Fitting a minibinder to a minor tail protein

How can a small helical protein grip a patch of strands and loops where oily, aromatic and charged groups lie side by side? It has to cover nonpolar surface while compensating any polar group that it takes out of water. That is the problem posed by this site on a minor tail protein.

Target sequence: MADFPLRLLVLKRLTEHLEGVYGHDENGNPYDLRGRVFRGRTVFGADTPLPALSILEAPRPDTPIYGGEEEAQHERNWALYLQGWVDEDKANPTDPAHWLMAAVDERLGLIVRETKGGGRPKPVDPVAHHLGGLISGFRYGPGVVRPADNQVSSKAYFYMPVQVGLATYVGEPYRSA

Starting binder, 64 residues: SNDDFDAENSPEFQAFAERFLAPIEALGSPEDRESFQAELHKMIRFMYGKRAAALFRRRFEERQ

A model of the two together, with the target as the first chain:
């Protein structure tokens, strides 16, 4: 088994988690992200099967200072965003984007949701929680749905912001602290 | 919070912001441009805090 760089492993685990999105819209049309979650793709050709979702990295707001440290370095905001694409509904072109975005929202919630179980909060989904313990935090924000345009996409699409918390030891890029 | 993030001294953030501002400018309707900017402003505020969102709004206004 290959040792992945930790950030790549996190992106792969988020990919695998989001490939679990499946459902139907109000008209019974299925949507399914199996094999359709990508990393770093911003452009999809006209013949790309939809729906599709891409995990994209945004500039990191934190600037860690390495060296002289004996403790783990904590990054609270490894900034990511998701971009999703859908085939449009003929009458209401952005409706399928709202359905997919809501399903993604629900799926991301499994990473963070906790319930009170006998006095202590516990994960709703222990397998999904913090990607199986790989990361130290996860937050996501409200998305924005856009109709097709000539600049970003010829198909309806959405964005969702994500923040990943990560703890590492200096010089050890293959494991979390 | 990311409210201390110095977006004005981050060329990476500025390039990221430009990726969104250019498509906004190409929209034909001022109302569509404002609406898209406002939604992205919320996303940027979530990701980077108030200073970055304010810079994004200012760059949008400069392009009008």
């Amino acid at each position: 088994m290959a040792d992945f760089p930790l950030r790549l492993l996190v992106l792969k685990r988020l990919t695998e988690h989001l490939e679990g999105v499946y459902g139907h819209d109000e008209n019974g049309n299925p949507y399914d992200l199996r094999g359709r979650v990508f990393r770093g793709r911003t452009v999809f050709g006209a013949d790309t099967p939809l729906p599709a979702l891409s995990i994209l990295e945004a500039p990191r707001p934190d600037t860690p200072i390495y060296g002289g440290e004996e403790e783990a370095q904590h990054e609270r905001n490894w900034a990511l965003y998701l971009q999703g694409w859908v085939d449009e509904d003929k009458a209401n072109p952005t409706d399928p984007a709202h359905w997919l975005m809501a399903a993604v929202d629900e799926r991301l919630g499994l990473i963070v949701r906790e319930t009170k179980g006998g006095g202590r909060p516990k994960p709703v989904d222990p397998v999904a929680h913090h990607l199986g313990g790989l990361i130290s935090g996860f937050r996501y924000g409200p998305g924005v749905v856009r109709p097709a345009d000539n600049q970003v996409s010829s198909k309806a699409y959405f964005y969702m912001p994500v923040q990943v918390g990560l703890a590492t030891y200096v010089g050890e890029p293959y494991r979390s602290a | 919070s990311n409210d201390d993030f110095d977006a004005e001294n981050s060329p990476e953030f500025q390039a990221f912001a430009e990726r969104f501002l250019a498509p906004i400018e190409a929209l034909g309707s001022p109302e569509d441009r404002e609406s898209f900017q406002a939604e992205l402003h919320k996303m940027i505020r979530f990701m980077y805090g108030k200073r970055a969102a304010a810079l994004f709004r200012r760059r949008f206004e400069e392009r009008q």

Every structure and binding effect here is computed, not measured. Each trial mutates the baseline, meaning the best design so far.

Trial 1. Binder Phe13, in helix 1, grazes target Pro59, and loop residue Leu27 grazes target Arg146 and Asp149. What is the expected effect of F13L with L27R?

Result: They are expected to diminish binding greatly. No reliable bound structure emerges. The new arginine may be repelled by target Arg146, but either mutation could be responsible.

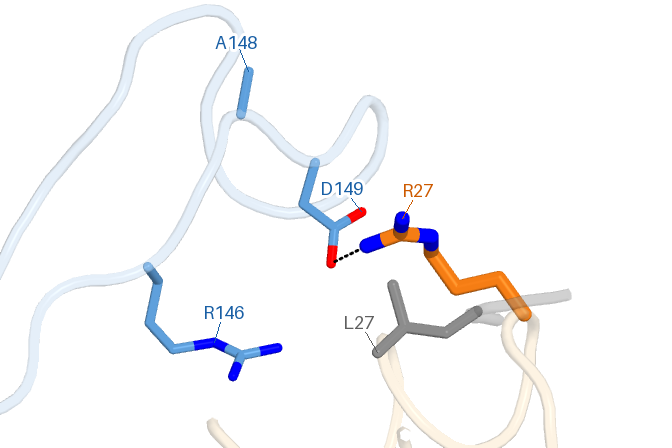
L27R near target Arg146, Ala148 and Asp149, with the old side chain gray, the new one orange and target residues blue. In every panel, a dashed line is a polar contact in that particular model; only those that persist from model to model count as bonds in the text.

Trial 2. Binder Glu25, in helix 1, has no lasting contact with the target. Is E25A likely to strengthen binding?

Result: Yes, that is the prediction, and E25A joins the baseline. Alanine makes no lasting contact either, so any benefit may be indirect, perhaps through a steadier helix.

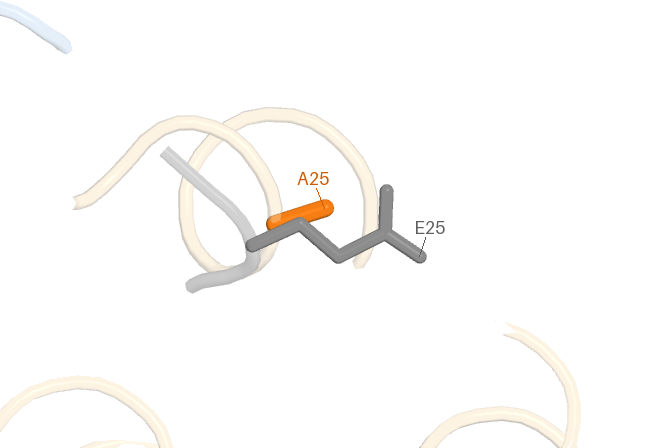
E25A, with no target residue near enough to draw.

Trial 3. Binder Pro23, in helix 1, rests on target Val152, while Leu27 brushes target Arg146, Asp149 and Gln151. How would you characterise P23Q with L27A?

Result: Favourable, as predicted binding improves, and both are kept. Gln23 retains the Val152 contact and hydrogen-bonds to target Tyr159, while Ala27 brushes only Arg146. The new bond may outweigh the packing that binder Phe36 and Leu40 lose against Tyr159, though neither mutation is tested alone.

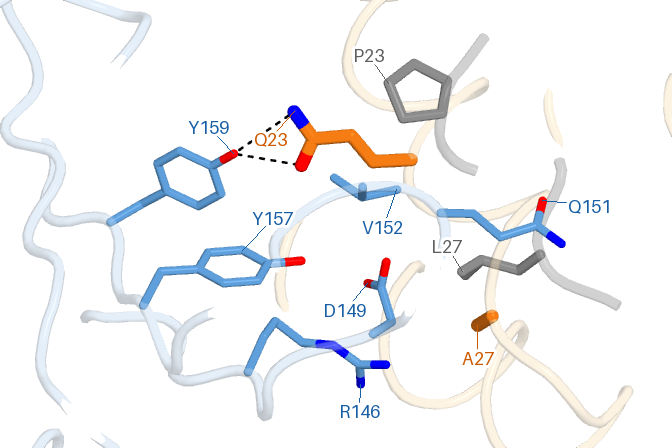
P23Q and L27A with target Arg146, Asp149, Gln151, Val152, Tyr157 and Tyr159.

Trial 4. Binder Asp32, in helix 2, forms a salt bridge with target Arg146. Is D32A an improvement or a regression?

Result: A predicted regression, so Asp32 stays. Alanine has no steady partner, and binder Phe36 leaves target Val144. Losing the charge pair is the likely cost.

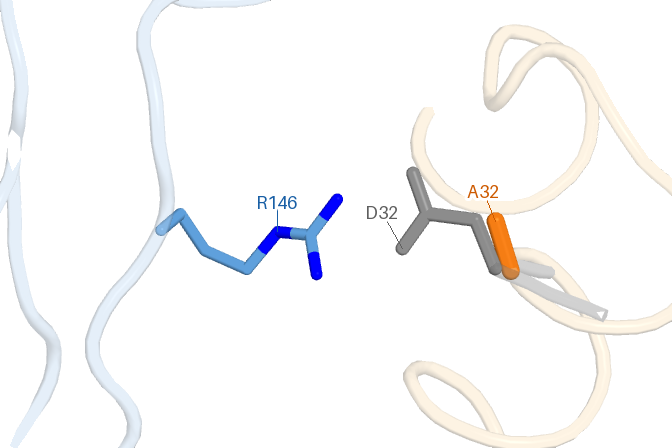
D32A beside target Arg146.

Trial 5. Binder Asp4, in the opening loop, has no steady hold on the target. Does D4G make the binder bind better?

Result: No, predicted binding stays about the same, and the baseline stands. Glycine also finds no partner, which may explain the tolerance, although binder Met47 loses touch with target Tyr81.

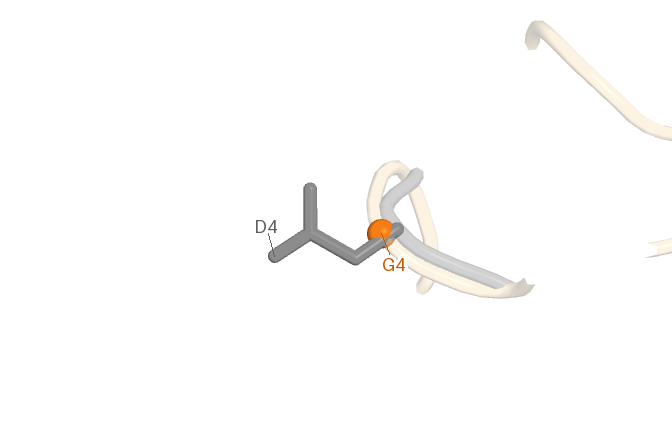
D4G, with no target residue in drawing range.

Trial 6. Binder Phe13 skims target Pro59. Phe46, in helix 2, lies across target Arg139 through Pro142, Pro161 and Gln163, with a backbone hydrogen bond to Gln163. With F13I and F46S, is binding tightened or loosened?

Result: Greatly loosened, by the prediction, with no dependable placement of the binder. Serine probably cannot cover the ring's broad patch, though F13I may contribute.

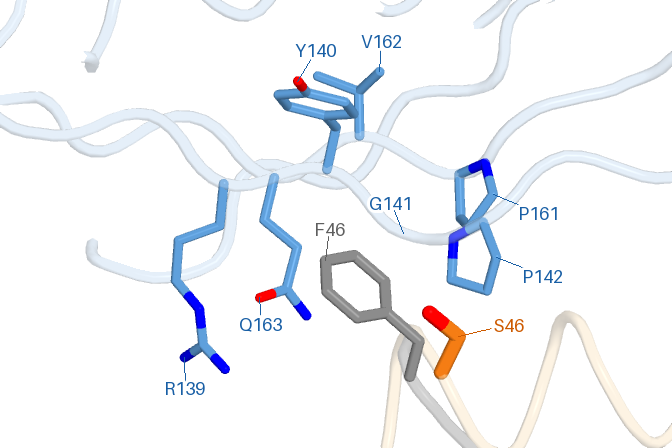
F46S with target Arg139 through Pro142 and Pro161 through Gln163.

Trial 7. Binder Phe5, in the opening loop, sits against target Pro61, and Phe36, in helix 2, against target Val144 and Arg146. What should we expect from F5L with F36S?

Result: Binding is expected to fall sharply. Leu5 touches target Pro61 and Asp62, and Ser36 hydrogen-bonds to Arg146, but binder Asp32 loses its salt bridge. The Phe36 ring may have helped position that arginine, although the mutations' effects cannot be separated.

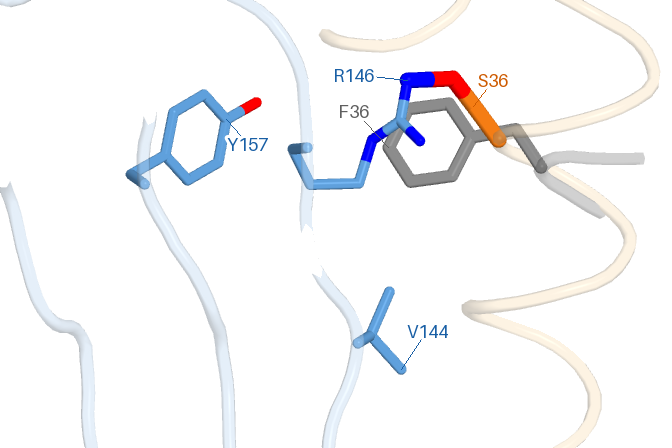
F36S with target Val144, Arg146 and Tyr157.

Trial 8. Binder Ala7, in the opening loop, lacks a steady partner, while Asp32 pairs with target Arg146. Are A7P and D32E likely to strengthen binding?

Result: No, they are predicted to weaken it. Neither new residue holds the target. Glutamate's extra length may misplace the charge, or proline may constrain the loop.

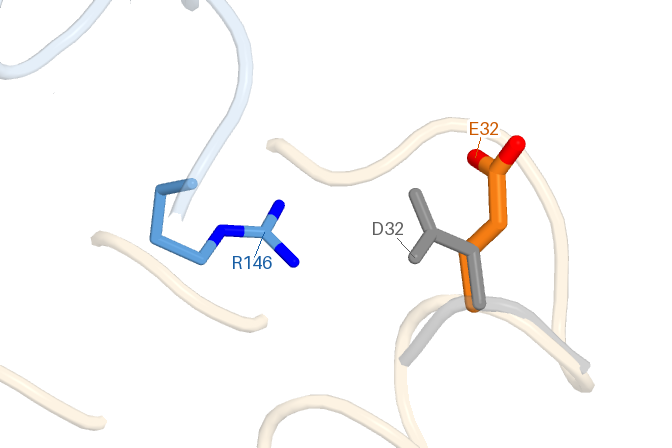
D32E beside target Arg146.

Trial 9. Binder Phe5 leans on target Pro61, and Glu12, in helix 1, on target Pro59. How would you characterise F5M with E12Q?

Result: Strongly unfavourable for predicted binding. Both proline contacts persist, but binder Asp32 loses its salt bridge and Met47 leaves target Tyr81, despite gains elsewhere. Flexible methionine may fit proline less well than a flat ring does, though E12Q could also matter.

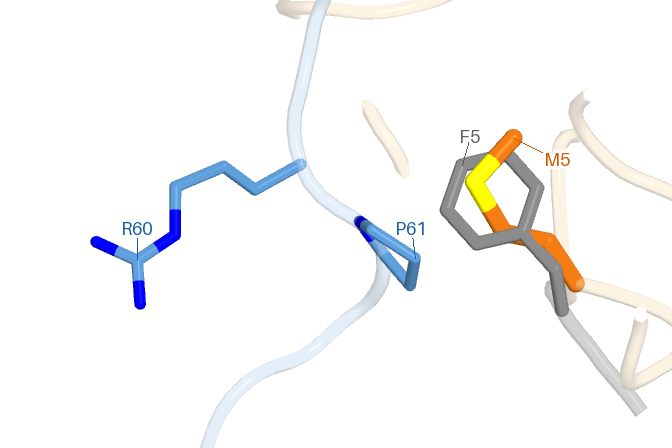
F5M with target Arg60 and Pro61.

Trial 10. Binder Phe13 lightly touches target Pro59, and Glu39, in helix 2, rests on target Val144. Is F13Y with E39D an improvement or a regression?

Result: A predicted improvement, and both enter the baseline. Tyr13 and Asp39 touch the same partners as before, so the contacts neither explain the gain nor show which mutation provides it.

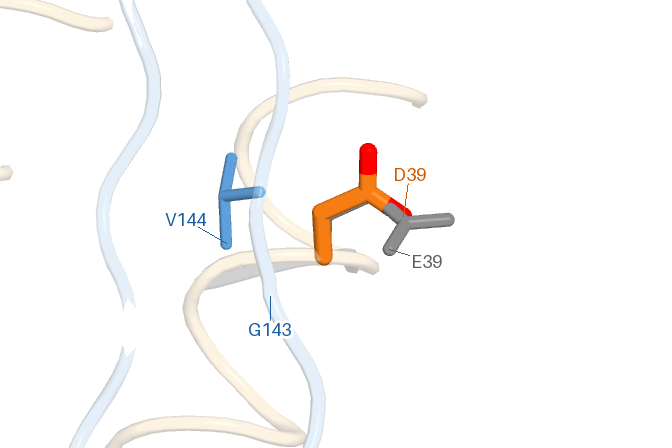
E39D with target Gly143 and Val144.

Trial 11. Binder Phe16, in helix 1, nestles against target Ala58, Pro59 and Tyr81, while Asp32 bridges to target Arg146. Do F16M and D32Y make the binder bind better?

Result: No, it is predicted to bind far worse. Tyr32 spreads over target Arg146 through Asp149 and hydrogen-bonds to target Tyr157 and the Pro147 backbone. However, the salt bridge goes, Met16 misses Tyr81, and binder Phe20 and Gln23 release target Tyr159. The added contacts apparently cannot repay these losses.

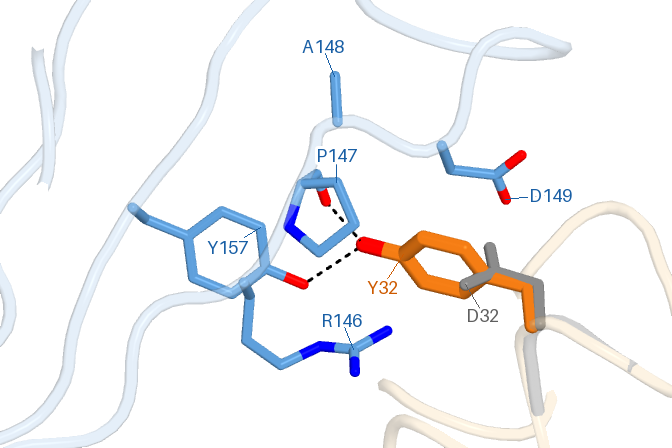
D32Y with target Arg146 through Asp149 and Tyr157, the old binder overlaid on the new pose.

Trial 12. Binder Phe16 again starts against target Ala58, Pro59 and Tyr81, and Asp32 against target Arg146. With F16Y and D32E, is binding tightened or loosened?

Result: Much loosened, in the model. Both residues keep their partners, salt bridge included, but binder Phe20, Gln23 and Ala26 slip off target Tyr81, Val152 and Gln151 respectively. Accommodating the added hydroxyl may shift helix 1, though D32E could share the blame.

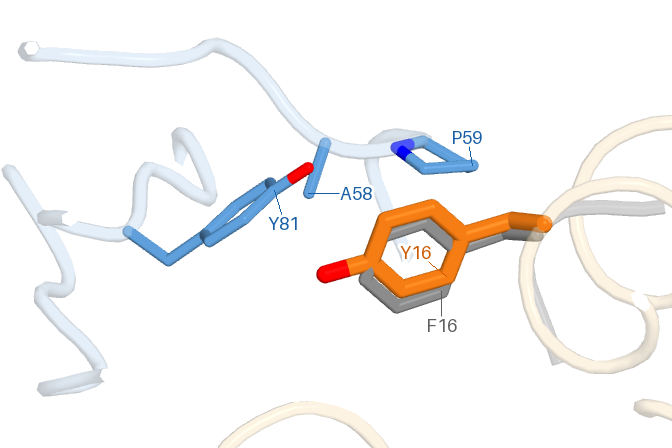
F16Y with target Ala58, Pro59 and Tyr81.

Trial 13. Binder Gln23 touches target Val152 and hydrogen-bonds to Tyr159. Binder Met47, in helix 2, lies against target Tyr81 and Pro161, its backbone bonding to Asn77. What is the expected effect of Q23I with M47N?

Result: They are expected to diminish binding severely. Ile23 touches target Gln151 and Val152 but cannot hydrogen-bond to Tyr159. Asn47 moves to target Ala79, bonding to Gln163 and the Leu80 backbone. These polar bonds may be poor compensation for methionine's nonpolar packing, but neither mutation is isolated.

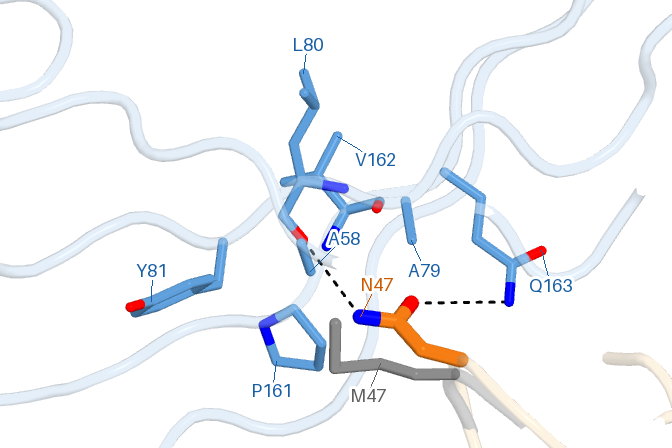
M47N with target Ala58, Ala79 through Tyr81 and Pro161 through Gln163.

Trial 14. Binder Phe16 meets target Ala58, Pro59 and Tyr81, and Phe46 covers the target patch around Gly141 and Pro161. Are F16H and F46D likely to strengthen binding?

Result: No, predicted binding is far weaker, and no trustworthy complex forms. Burying more polar groups, especially charged aspartate, probably costs too much in lost hydration.

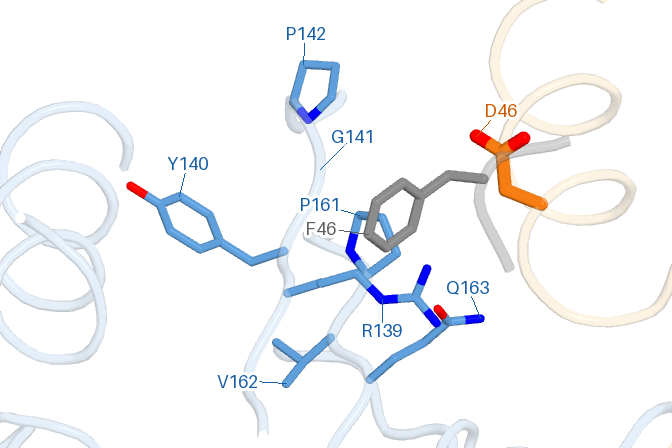
F46D with target Arg139 through Pro142 and Pro161 through Gln163.

Trial 15. Binder Tyr13 only just reaches target Pro59. How would you characterise Y13W?

Result: Neutral, with predicted binding essentially unaltered, so Tyr13 stays. Tryptophan makes the same glancing contact, suggesting that a larger ring fits but has little more to grip.

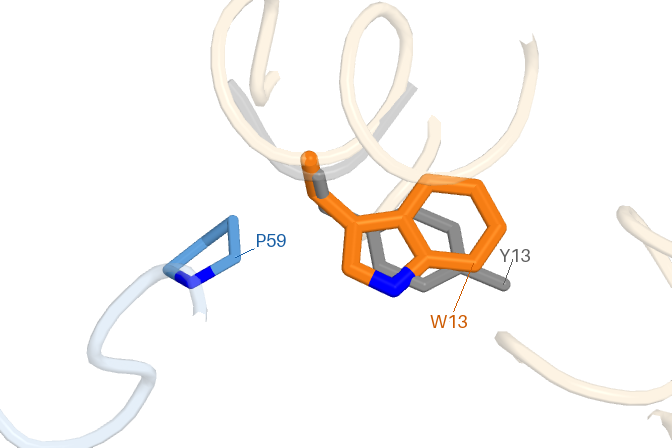
Y13W beside target Pro59.

Trial 16. Binder Phe5 rests on target Pro61. Is F5S an improvement or a regression?

Result: A large predicted regression. Ser5 hydrogen-bonds to target Asp62, and binder Ala7 moves onto Pro61. Because this mutation comes alone, it is good evidence that neither contact substitutes for a ring against proline.

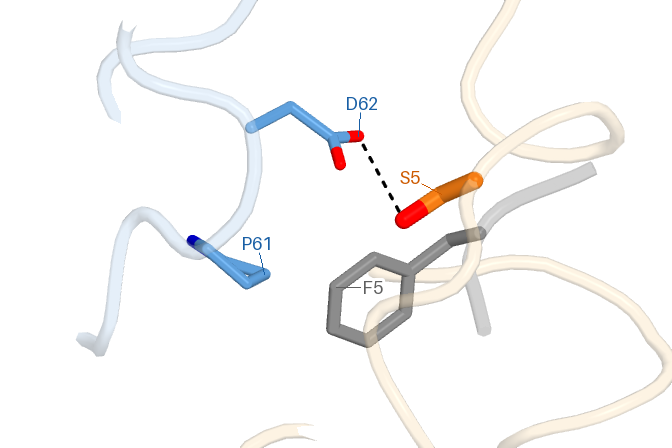
F5S with target Pro61 and Asp62.

The best design is the baseline from trial 10, carrying F13Y, P23Q, E25A, L27A and E39D. It is predicted to bind far better than the starting binder, and its interface is modelled with confidence.

Final binder: SNDDFDAENSPEYQAFAERFLAQIAAAGSPEDRESFQADLHKMIRFMYGKRAAALFRRRFEERQ

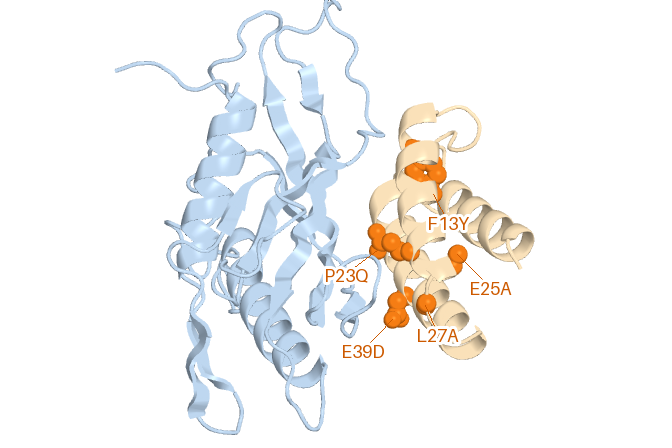
The final complex, with the target pale blue, the binder pale orange and mutated side chains as orange spheres.

What does this target want from a binder? The predictions favour phenylalanine at binder position 5 against target Pro61, at 16 against Pro59 and Tyr81, at 36 against Val144 and Arg146, and at 46 around Gly141 and Pro161, although only position 5 is tested alone. Binder Phe20, Met43, Met47 and Tyr48 extend this largely nonpolar face.

Among polar contacts, they favour a short acid at binder position 32 for target Arg146, and glutamine at 23 for target Tyr159, introduced together with alanine at 27. They also favour alanine at 25, and tyrosine or tryptophan at 13 alongside aspartate at 39. They argue against making the packing residues small or polar, and against trading ring contacts or the salt bridge for extra hydrogen bonds.